# Editing a nanobody against a clostridial DNA-binding protein

The target was a DNA-binding protein from Clostridia, and the starting design was a 112-residue nanobody.

Target sequence: MNYMKTGNTYILRIDRGEDIVKAVNDFCRLENITLGSLSGLGAVDSAKLGLYSIEKQEYIVNEFEGEYEITSLIGNITTKDSIPYIHMHMTISDITGAVMGGHLSEARVAVTCEIVIRTAEGTIEREPDPVIGINMMVFPESSL

Starting design: EVQLVESGGGLVQAGGSLRLSCVASGISLEDFDTAWYRQPPGNERDWVATIYLDVTRYADSVKGRFTVSRDNAKNTLYLQMNSLEPEDTATYYCWDDNYPIWGQGTLVTVSS

Computed backbone of the complex, before any changes:
């Protein structure tokens, strides 16, 4: 992986054979990025994408192996217990142009993955939902 | 295949101790938020304890009695439960945020 920082923006390149989730997590923790957004594109040869089914009360994961374009990668960066916490969703397309997506659990870069991270000052903590277990953003008290 | 498998549940008298284990396969627990939850009979699932990297947190009801830990070499999450009370009776679940994923649960019964 290689990167450049300019102002409040990081430009990342994740290389062939690297895992996107691990690479982004490690990077944000090393740079102590506590609040921000990310977007990216590229190619993967392996991906695990899913959703939480409220009806089934379980996480459902779809596994993909083959040649895929990353048509969108989006996420946000918050904190949990003062540690950077990254939440990402991804869409991929196959050789026919069929599109699939979901919550990103893991994905291996096939050619390149190019990411822009935009940072902001401040923090938003996450706490797990006591029933679902999903880590939910907790906001400071606000006047509405 | 990714799995979390809990063990160590059973019947114990009040004031006793148990150690629960959660063995992970197909993922590494070291890099992710991992936790213990419990579901008392007829009630909703409640958070018990969390370990995220090296930071641990506990529900108020178990502070000072329960200890969460992780053995990275064995890819195993532990819950040491001391000074058990009948109110600690529940099915205990292991959770990992990477997927996310639940284990199957292990039953703890604390008798008076």
């Amino acid at each position: 992986m290689n990167y450049m920082k300019t102002g409040n923006t990081y430009i990342l390149r994740i290389d062939r054979g690297e895992d996107i989730v691990k690479a982004v997590n490690d990077f944000c923790r090393l740079e102590n990025i506590t609040l921000g957004s990310l977007s990216g594109l590229g190619a993967v040869d392996s991906a695990k994408l899913g959703l939480y089914s409220i009806e089934k009360q379980e996480y459902i994961v779809n596994e993909f192996e083959g040649e895929y374009e990353i048509t969108s990668l989006i996420g946000n960066i918050t904190t949990k217990d003062s540690i950077p916490y990254i939440h990402m969703h991804m869409t991929i397309s196959d050789i026919t142009g069929a599109v699939m997506g979901g919550h990103l659990s893991e994905a291996r870069v096939a050619v390149t993955c190019e990411i822009v991270i935009r940072t902001a000052e401040g923090t938003i903590e996450r706490e797990p939902d006591p029933v679902i277990g999903i880590n939910m953003m907790v906001f400071p008290e606000s006047s509405l | 295949e990714v799995q979390l498998v809990e063990s160590g549940g059973g019947l114990v008298q009040a004031g006793g101790s148990l150690r629960l284990s959660c063995v992970a396969s197909g993922i590494s627990l070291e890099d992710f938020d991992t936790a213990w939850y419990r579901q008392p009979p007829g009630n909703e699932r409640d958070w018990v304890a969390t370990i995220y990297l090296d930071v641990t947190r506990y529900a108020d009801s178990v502070k000072g009695r329960f200890t969460v830990s992780r053995d990275n070499a064995k890819n195993t999450l532990y819950l040491q439960m001391n000074s058990l009370e009948p109110e600690d009776t529940a099915t205990y679940y292991c959770w990992d945020d990477n997927y996310p994923i639940w284990g199957q649960g292990t039953l703890v019964t604390v008798s008076s």

Nothing was tested at the bench; all structures and effects on binding are computed predictions. Numbering runs sequentially along each chain, not by an antibody scheme.

The binder's CDR1 loop reached the target's helical Lys22 and Arg29, and also its Lys80. CDR2 lay against target residues from Lys80 to Tyr85, while CDR3 touched Tyr59, Val61, Tyr85 and Asn135. Framework side chains met the target's loop between Pro130 and Gly133.

Each candidate was built on the best design so far, the incumbent. Edited residues are always the binder's, and their contact partners are the target's.

## Leu53Met and Tyr99Val

The first candidate had methionine in place of Leu53, which lay against Arg29 and Ile83, and valine in place of Tyr99, which touched Val61. The pair was predicted to favor binding and became the incumbent.

Met53 kept the same partners, while Val99 reached Tyr59 as well as Val61. The binder's Asp31 also gained a salt bridge to Arg29. A compact side chain may have seated CDR3 better, though neither edit was tried alone.

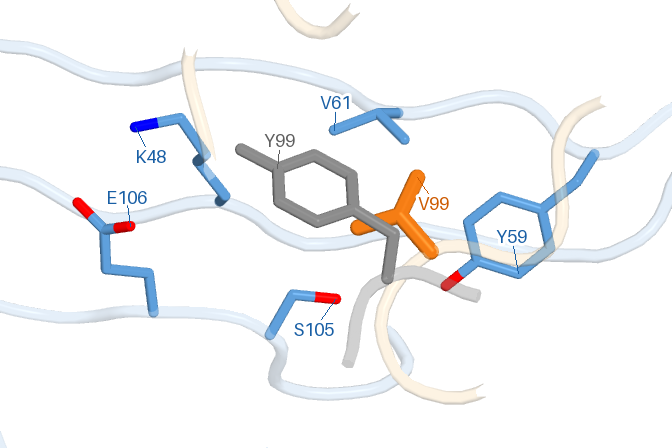
Tyr99Val near the target's Tyr59 and Val61, with the old side chain gray, the new one orange and target residues blue. Throughout, dashed lines are the polar contacts of just the one model drawn; the text goes by what most predictions agree on, which may be fewer bonds.

## Tyr52Trp, Val55Ile and Pro100Ser

Tyr52 hydrogen-bonded to Arg29 and the Pro84 backbone while resting against Lys80, Ile83 and Tyr85; Val55 touched Asp81, and Pro100 touched Tyr59. Putting tryptophan, isoleucine and serine in their respective places was expected to weaken binding.

Trp52 bonded to the Lys80 backbone but lost both of tyrosine's hydrogen bonds. That loss may have outweighed Ser100's new backbone bond with Tyr59.

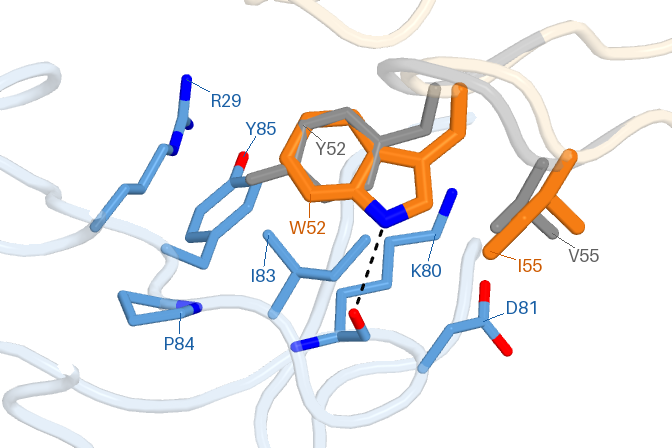
Tyr52Trp and Val55Ile with the target's Arg29, Lys80, Asp81, Ile83, Pro84 and Tyr85.

## Phe32His and Ile101Val

This candidate had histidine in place of Phe32, which lay on Val21, and valine in place of Ile101, which lay on Tyr59. In the model it looked like a step backward.

Neither new residue held a steady contact, and the binder's Asp31 let go of Arg29. Reduced hydrophobic coverage was a plausible cause.

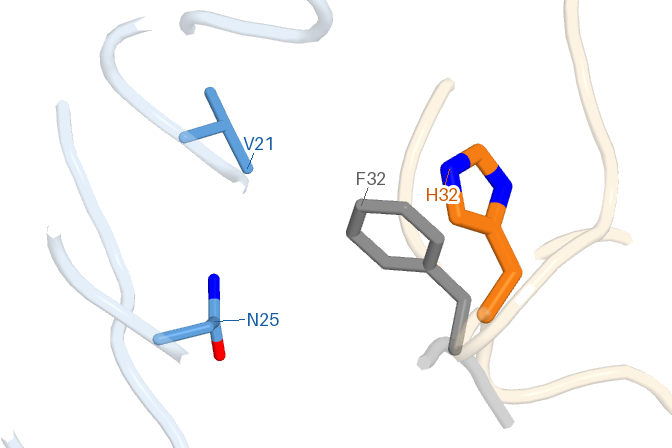
Phe32His beside the target's Val21 and Asn25.

## Arg57His and Asn98Ser

Histidine went in place of Arg57, a salt-bridge partner of Asp81, and serine in place of Asn98, which hydrogen-bonded with Ser105. The predicted advantage went to the incumbent by a wide margin.

No reliable pose emerged. Both shorter side chains may have fallen short of their partners.

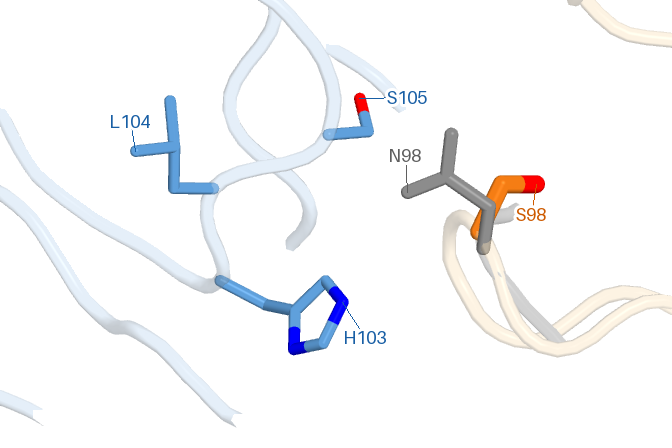
Asn98Ser beside the target's His103, Leu104 and Ser105.

## Phe32Met and Val55Ile

Here methionine stood in place of Phe32, on Val21, and isoleucine in place of Val55, on Asp81. Modeling suggested that the binder roughly retained its affinity, and the incumbent stayed.

Met32 only grazed Val21 and Asn25, and the binder's Asp31 lost its bonds to Lys22 and Arg29. Ile55 added contact with Ile83, which perhaps compensated.

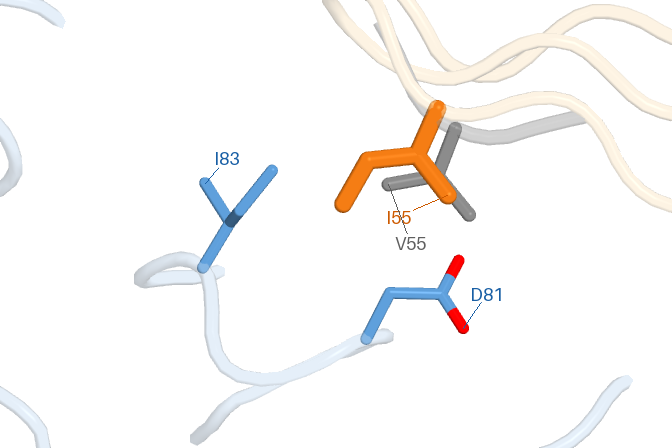
Val55Ile beside the target's Asp81 and Ile83.

## Asp33Arg and Tyr52Gln

Arginine went in place of Asp33, which paired with Lys80 and hydrogen-bonded to Asn135, and glutamine in place of Tyr52, the ring against Ile83 and Tyr85. The candidate showed a large loss in computed affinity.

Its position on the target was uncertain. A positive charge beside Lys80 and the missing ring could each have contributed.

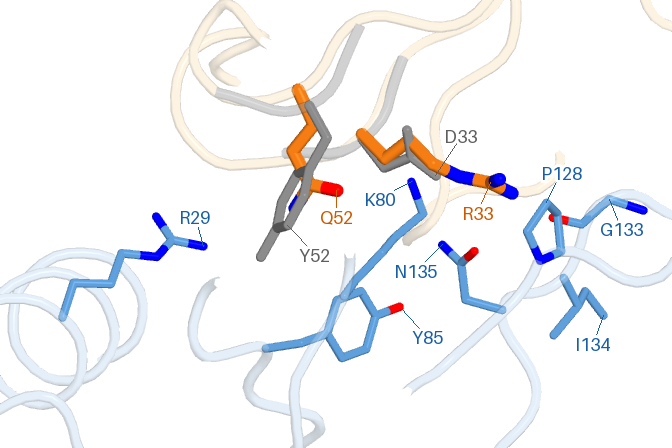
Tyr52Gln and Asp33Arg laid onto the earlier design's pose, near the target's Arg29, Lys80, Tyr85 and Asn135.

## Phe32Asn and Trp95Thr

This candidate had asparagine in place of Phe32, on Val21, and threonine in place of Trp95, which only brushed Ile132 and Gly133. The edits were predicted to be strongly unfavorable.

The model could not place the binder with confidence. Trp95's light contacts explained little, but either aromatic ring may have supported the binder's own loops.

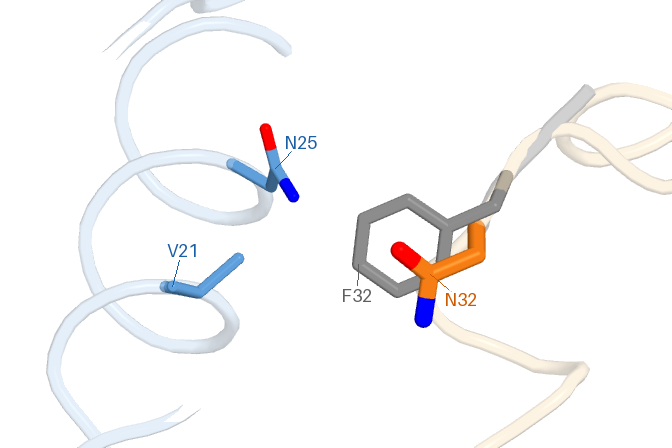
Phe32Asn beside the target's Val21 and Asn25.

## Phe32Tyr, Tyr52Phe and Asn98Ser

Tyrosine went in place of Phe32, on Val21; phenylalanine in place of Tyr52, bonded to Arg29 and Pro84; and serine in place of Asn98, bonded to Ser105. Together they were expected to make binding much weaker.

Again there was no dependable pose. These edits looked conservative, but removing Tyr52's hydroxyl and Asn98's amide may have disturbed separate anchors at once.

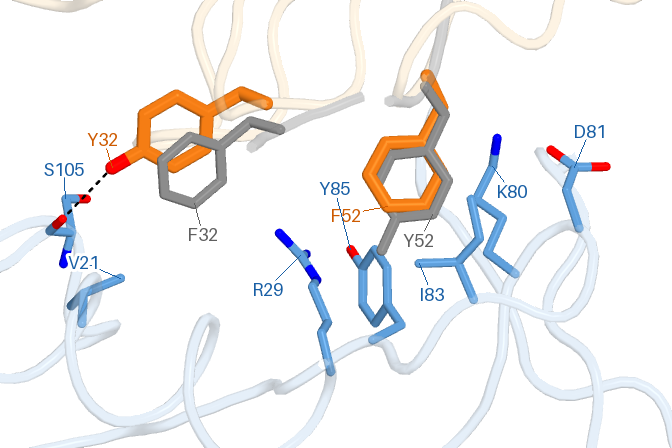
Tyr52Phe and Phe32Tyr with the target's Val21, Arg29, Lys80, Ile83 and Tyr85.

## Tyr52Val and Asp97Thr

Valine stood in place of Tyr52, which rested on Tyr85 and its neighbors, and threonine in place of Asp97, which hydrogen-bonded to Tyr85 and Asn135. The modelled candidate looked like a long step backward.

No convincing complex formed, possibly because both edits removed partners of the target's Tyr85.

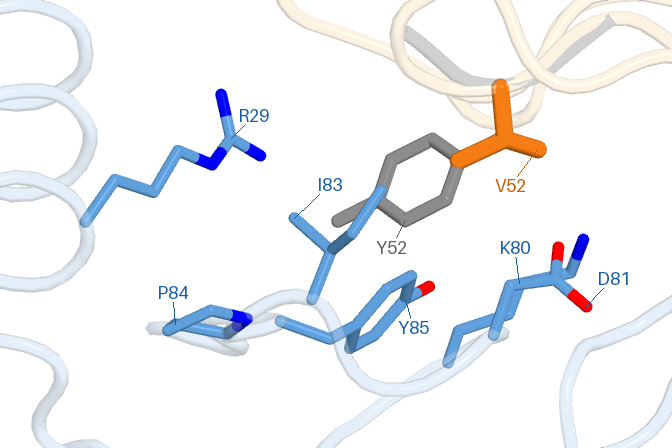
Tyr52Val laid onto the earlier design's pose, near the target's Arg29, Ile83, Pro84 and Tyr85.

## Asp33Leu, Met53Glu and Arg57Asn

Asp33 paired with Lys80, Met53 lay on Arg29 and Ile83, and Arg57 paired with Asp81. With leucine, glutamate and asparagine in their respective places, predicted binding heavily favored the incumbent.

The pose was unresolved. The edits removed salt-bridging side chains and put a charge where hydrophobic Ile83 had been covered, either of which could have been costly.

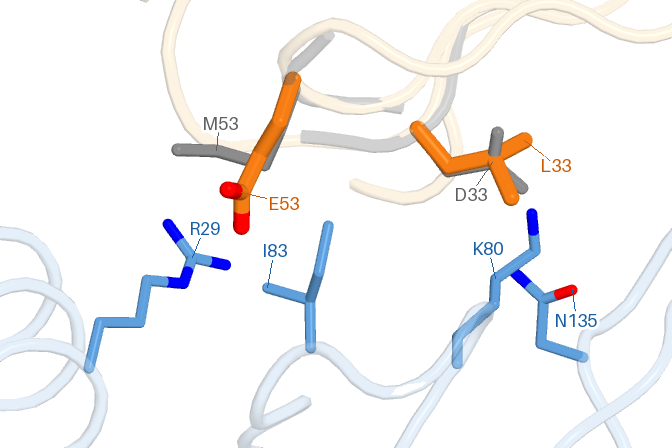
Asp33Leu and Met53Glu laid onto the earlier design's pose, near the target's Arg29, Lys80, Ile83 and Asn135.

## Met53Val, Arg57Asn and Pro100Arg

This candidate had valine in place of Met53, on Arg29 and Ile83; asparagine in place of Arg57, paired with Asp81; and arginine in place of Pro100, on Tyr59. Modeling suggested a gain in affinity, and it became the incumbent.

Val53 kept Ile83, and Asn57 hydrogen-bonded to Asp81. Arg100 stretched across Tyr59, His103 and Ile134 and bonded to His87. That broader footprint may have outweighed the salt bridges lost by the binder's Asp31 and Asp33.

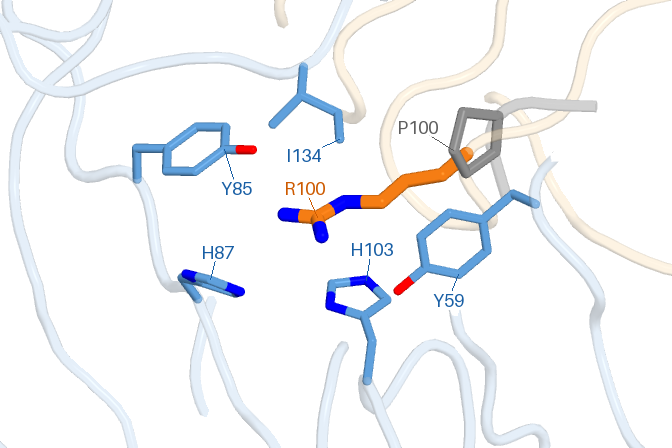
Pro100Arg among the target's Tyr59, Tyr85, His87, His103 and Ile134.

## Asp31Ile and Asp33Glu

Isoleucine went in place of Asp31, which sat near the like-charged Asp26 and bonded to Arg29 through its backbone. Glutamate went in place of Asp33, which touched Lys80 and Asn135. The computed result was a loss in affinity.

Ile31 lay against Lys22 and Asn25, while Glu33 paired with Lys80 but approached the like-charged Asp81. The binder's Trp95 lost Gly133. A hydrophobic residue may have been a poor match for the polar helix face.

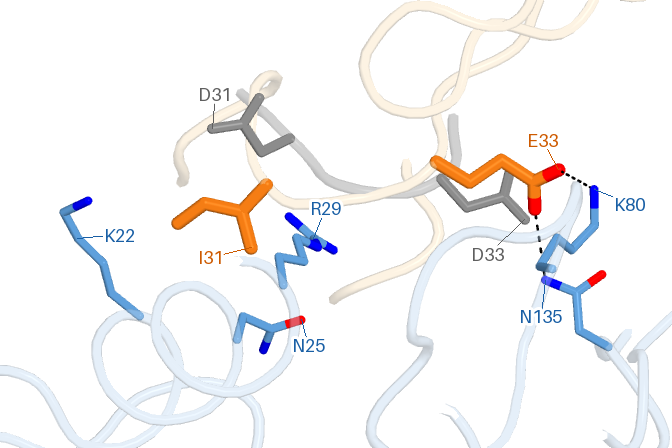
Asp31Ile and Asp33Glu with the target's Lys22, Asn25, Arg29, Lys80 and Asn135.

## Tyr52Phe, Val55Thr and Val99Tyr

Phenylalanine stood in place of Tyr52, bonded to Arg29 and Pro84; threonine in place of Val55, on Asp81; and tyrosine in place of Val99, on Val61. The combination was predicted to be unfavorable.

Thr55 and Tyr99 gained hydrogen bonds to Asp81 and Glu106, respectively. Phe52 kept the ring's packing but lost its hydrogen bonds, again suggesting that the hydroxyl mattered.

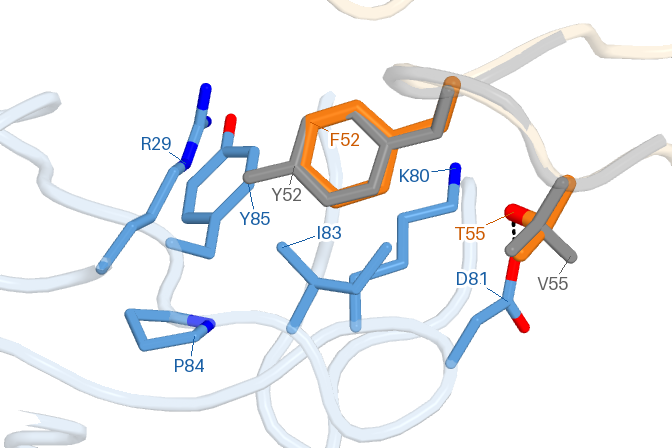
Tyr52Phe and Val55Thr with the target's Arg29, Asp81, Ile83, Pro84 and Tyr85.

## Ile27Asp and Asp33Glu

Aspartate went in place of Ile27, which touched Glu106, and glutamate in place of Asp33, beside Lys80 and Asn135. Binding was expected to be little different, so the incumbent stayed.

Glu33's salt bridge with Lys80 may have offset repulsion between Asp27 and Glu106. Its tolerance here cast suspicion on Ile31 in the earlier pairing.

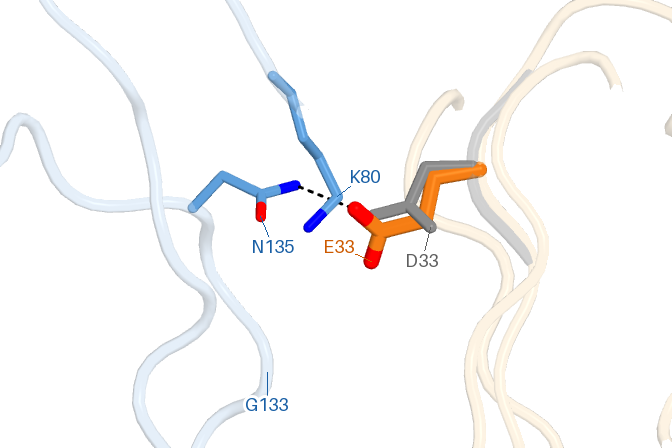
Asp33Glu beside the target's Lys80, Gly133 and Asn135.

## Arg100His and Ile101Phe

This candidate had histidine in place of Arg100, which spanned Tyr59, His87, His103 and Ile134, and phenylalanine in place of Ile101, which grazed Tyr59 and Val61. As modelled, it looked like a setback.

His100 kept only Tyr59, and Phe101 hardly reached it. The binder's Asp31 and Asp33 regained their salt bridges, but arginine's reach was apparently worth more.

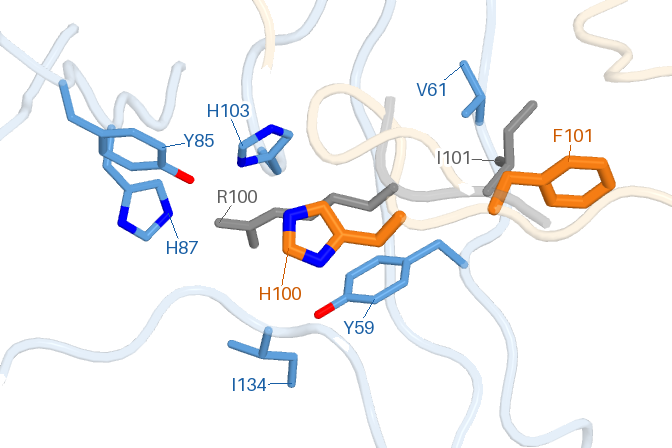
Arg100His and Ile101Phe with the target's Tyr59, Val61, His87, His103 and Ile134.

## Leu29Ile and Asp33Ala

Isoleucine went in place of Leu29, which had no steady partner, and alanine in place of Asp33, which touched Lys80 and hydrogen-bonded to Asn135. The predicted advantage went to the candidate, making it the incumbent.

Ile29 stayed off the target, and Ala33 kept only Lys80. The binder's Asp31 regained Lys22, and its Tyr37 and Glu44 met Val131, although Arg100 lost His87. The local contacts did not explain the gain; the binder may have settled slightly differently.

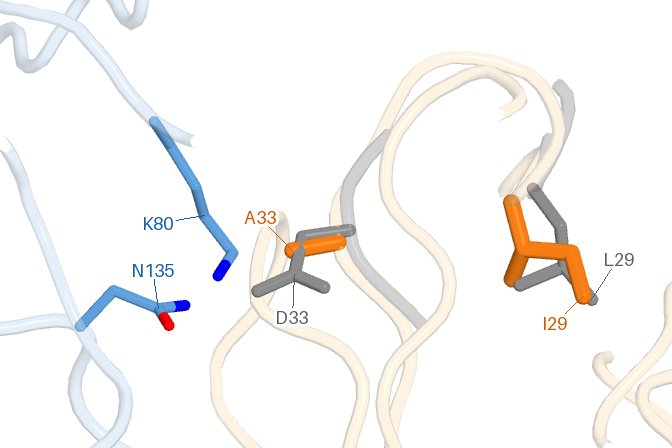
Asp33Ala and Leu29Ile, shown with the target's Lys80 and Asn135.

## Asp31Ile and Asn57Arg

Isoleucine stood in place of Asp31, now paired with Lys22, and arginine in place of Asn57, bonded to Asp81. Modeling suggested that the binder lost affinity.

Ile31 touched Val21, Lys22 and Asn25, and Arg57 formed a salt bridge with Asp81. However, the pose shifted, and the binder's Ala33 left Lys80 while its Tyr37 left Asp129 and Val131. Those losses may have outweighed the new contacts.

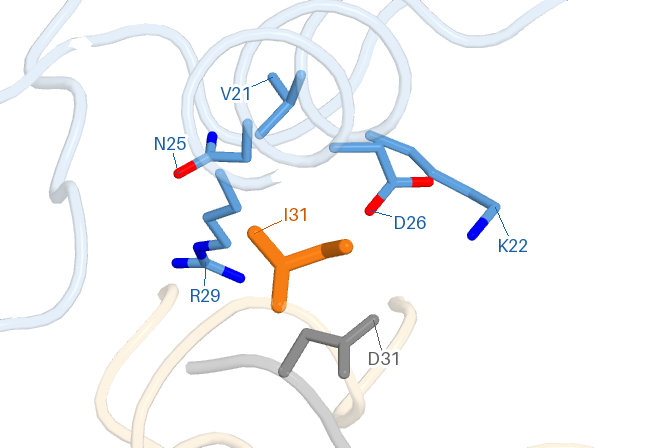
Asp31Ile beside the target's Val21, Lys22, Asn25, Asp26 and Arg29.

## Asp31Trp, Thr50Tyr and Tyr52Met

Asp31 paired with Lys22, Thr50 grazed Lys80 and Pro128, and Tyr52 bonded to Arg29 and Pro84. With tryptophan, tyrosine and methionine in their respective places, computed affinity fell sharply.

Tyr50 bonded to Lys80 and Asp81, but Trp31 lost the salt bridge and Met52 the hydrogen bonds. Framework contacts with Pro130 and Val131 also went, perhaps pried away by the added bulk.

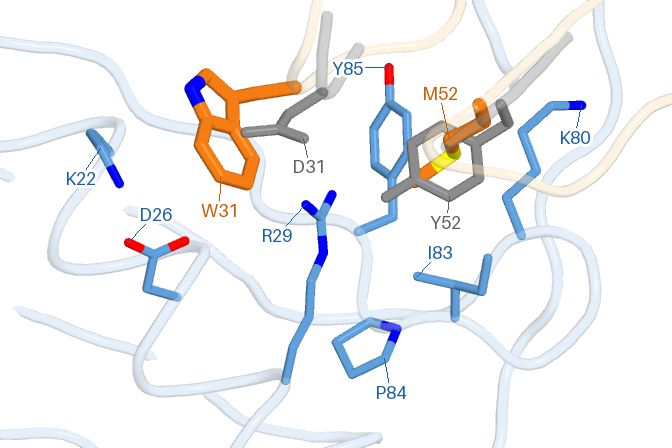
Tyr52Met and Asp31Trp with the target's Lys22, Arg29, Ile83, Pro84 and Tyr85.

## The final design

The best design carried Ile29, Ala33, Val53, Asn57, Val99 and Arg100. It was predicted to bind far better than the start, with a confidently modelled interface.

Final sequence: EVQLVESGGGLVQAGGSLRLSCVASGISIEDFATAWYRQPPGNERDWVATIYVDVTNYADSVKGRFTVSRDNAKNTLYLQMNSLEPEDTATYYCWDDNVRIWGQGTLVTVSS

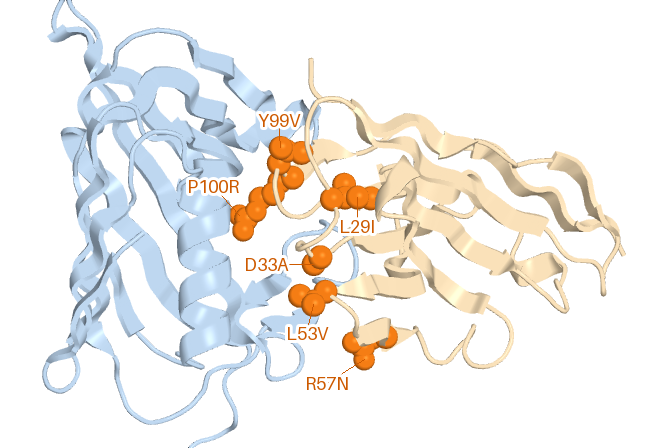
The final complex, with the target pale blue, the binder pale orange and side chains that differ from the start as orange spheres.

## What this target wants

Because edits came in groups, these preferences are inferences. The predictions favored tyrosine at binder position 52, with its ring against Ile83 and Tyr85 and hydrogen bonds to Arg29 and Pro84; every candidate replacing it fared worse. In CDR3 they favored Trp95 against Gly133, Asp97 bonded to Tyr85 and Asn135, Asn98 bonded to Ser105, and a long arginine at 100 across Tyr59, His103 and Ile134.

Around this core, the predictions favored aspartate at 31 facing Lys22, phenylalanine or perhaps methionine at 32 over Val21, a hydrophobic residue at 53 on Ile83, and a hydrogen-bonding partner for Asp81 at 57. Alanine sufficed at 33, and salt bridges alone were a poor guide.

The predictions argued against hydrophobic replacements at 31, polar ones at 32, positive charge beside the target's Lys80, and edits that pulled the binder's framework away from the target's loop around Pro130 and Val131.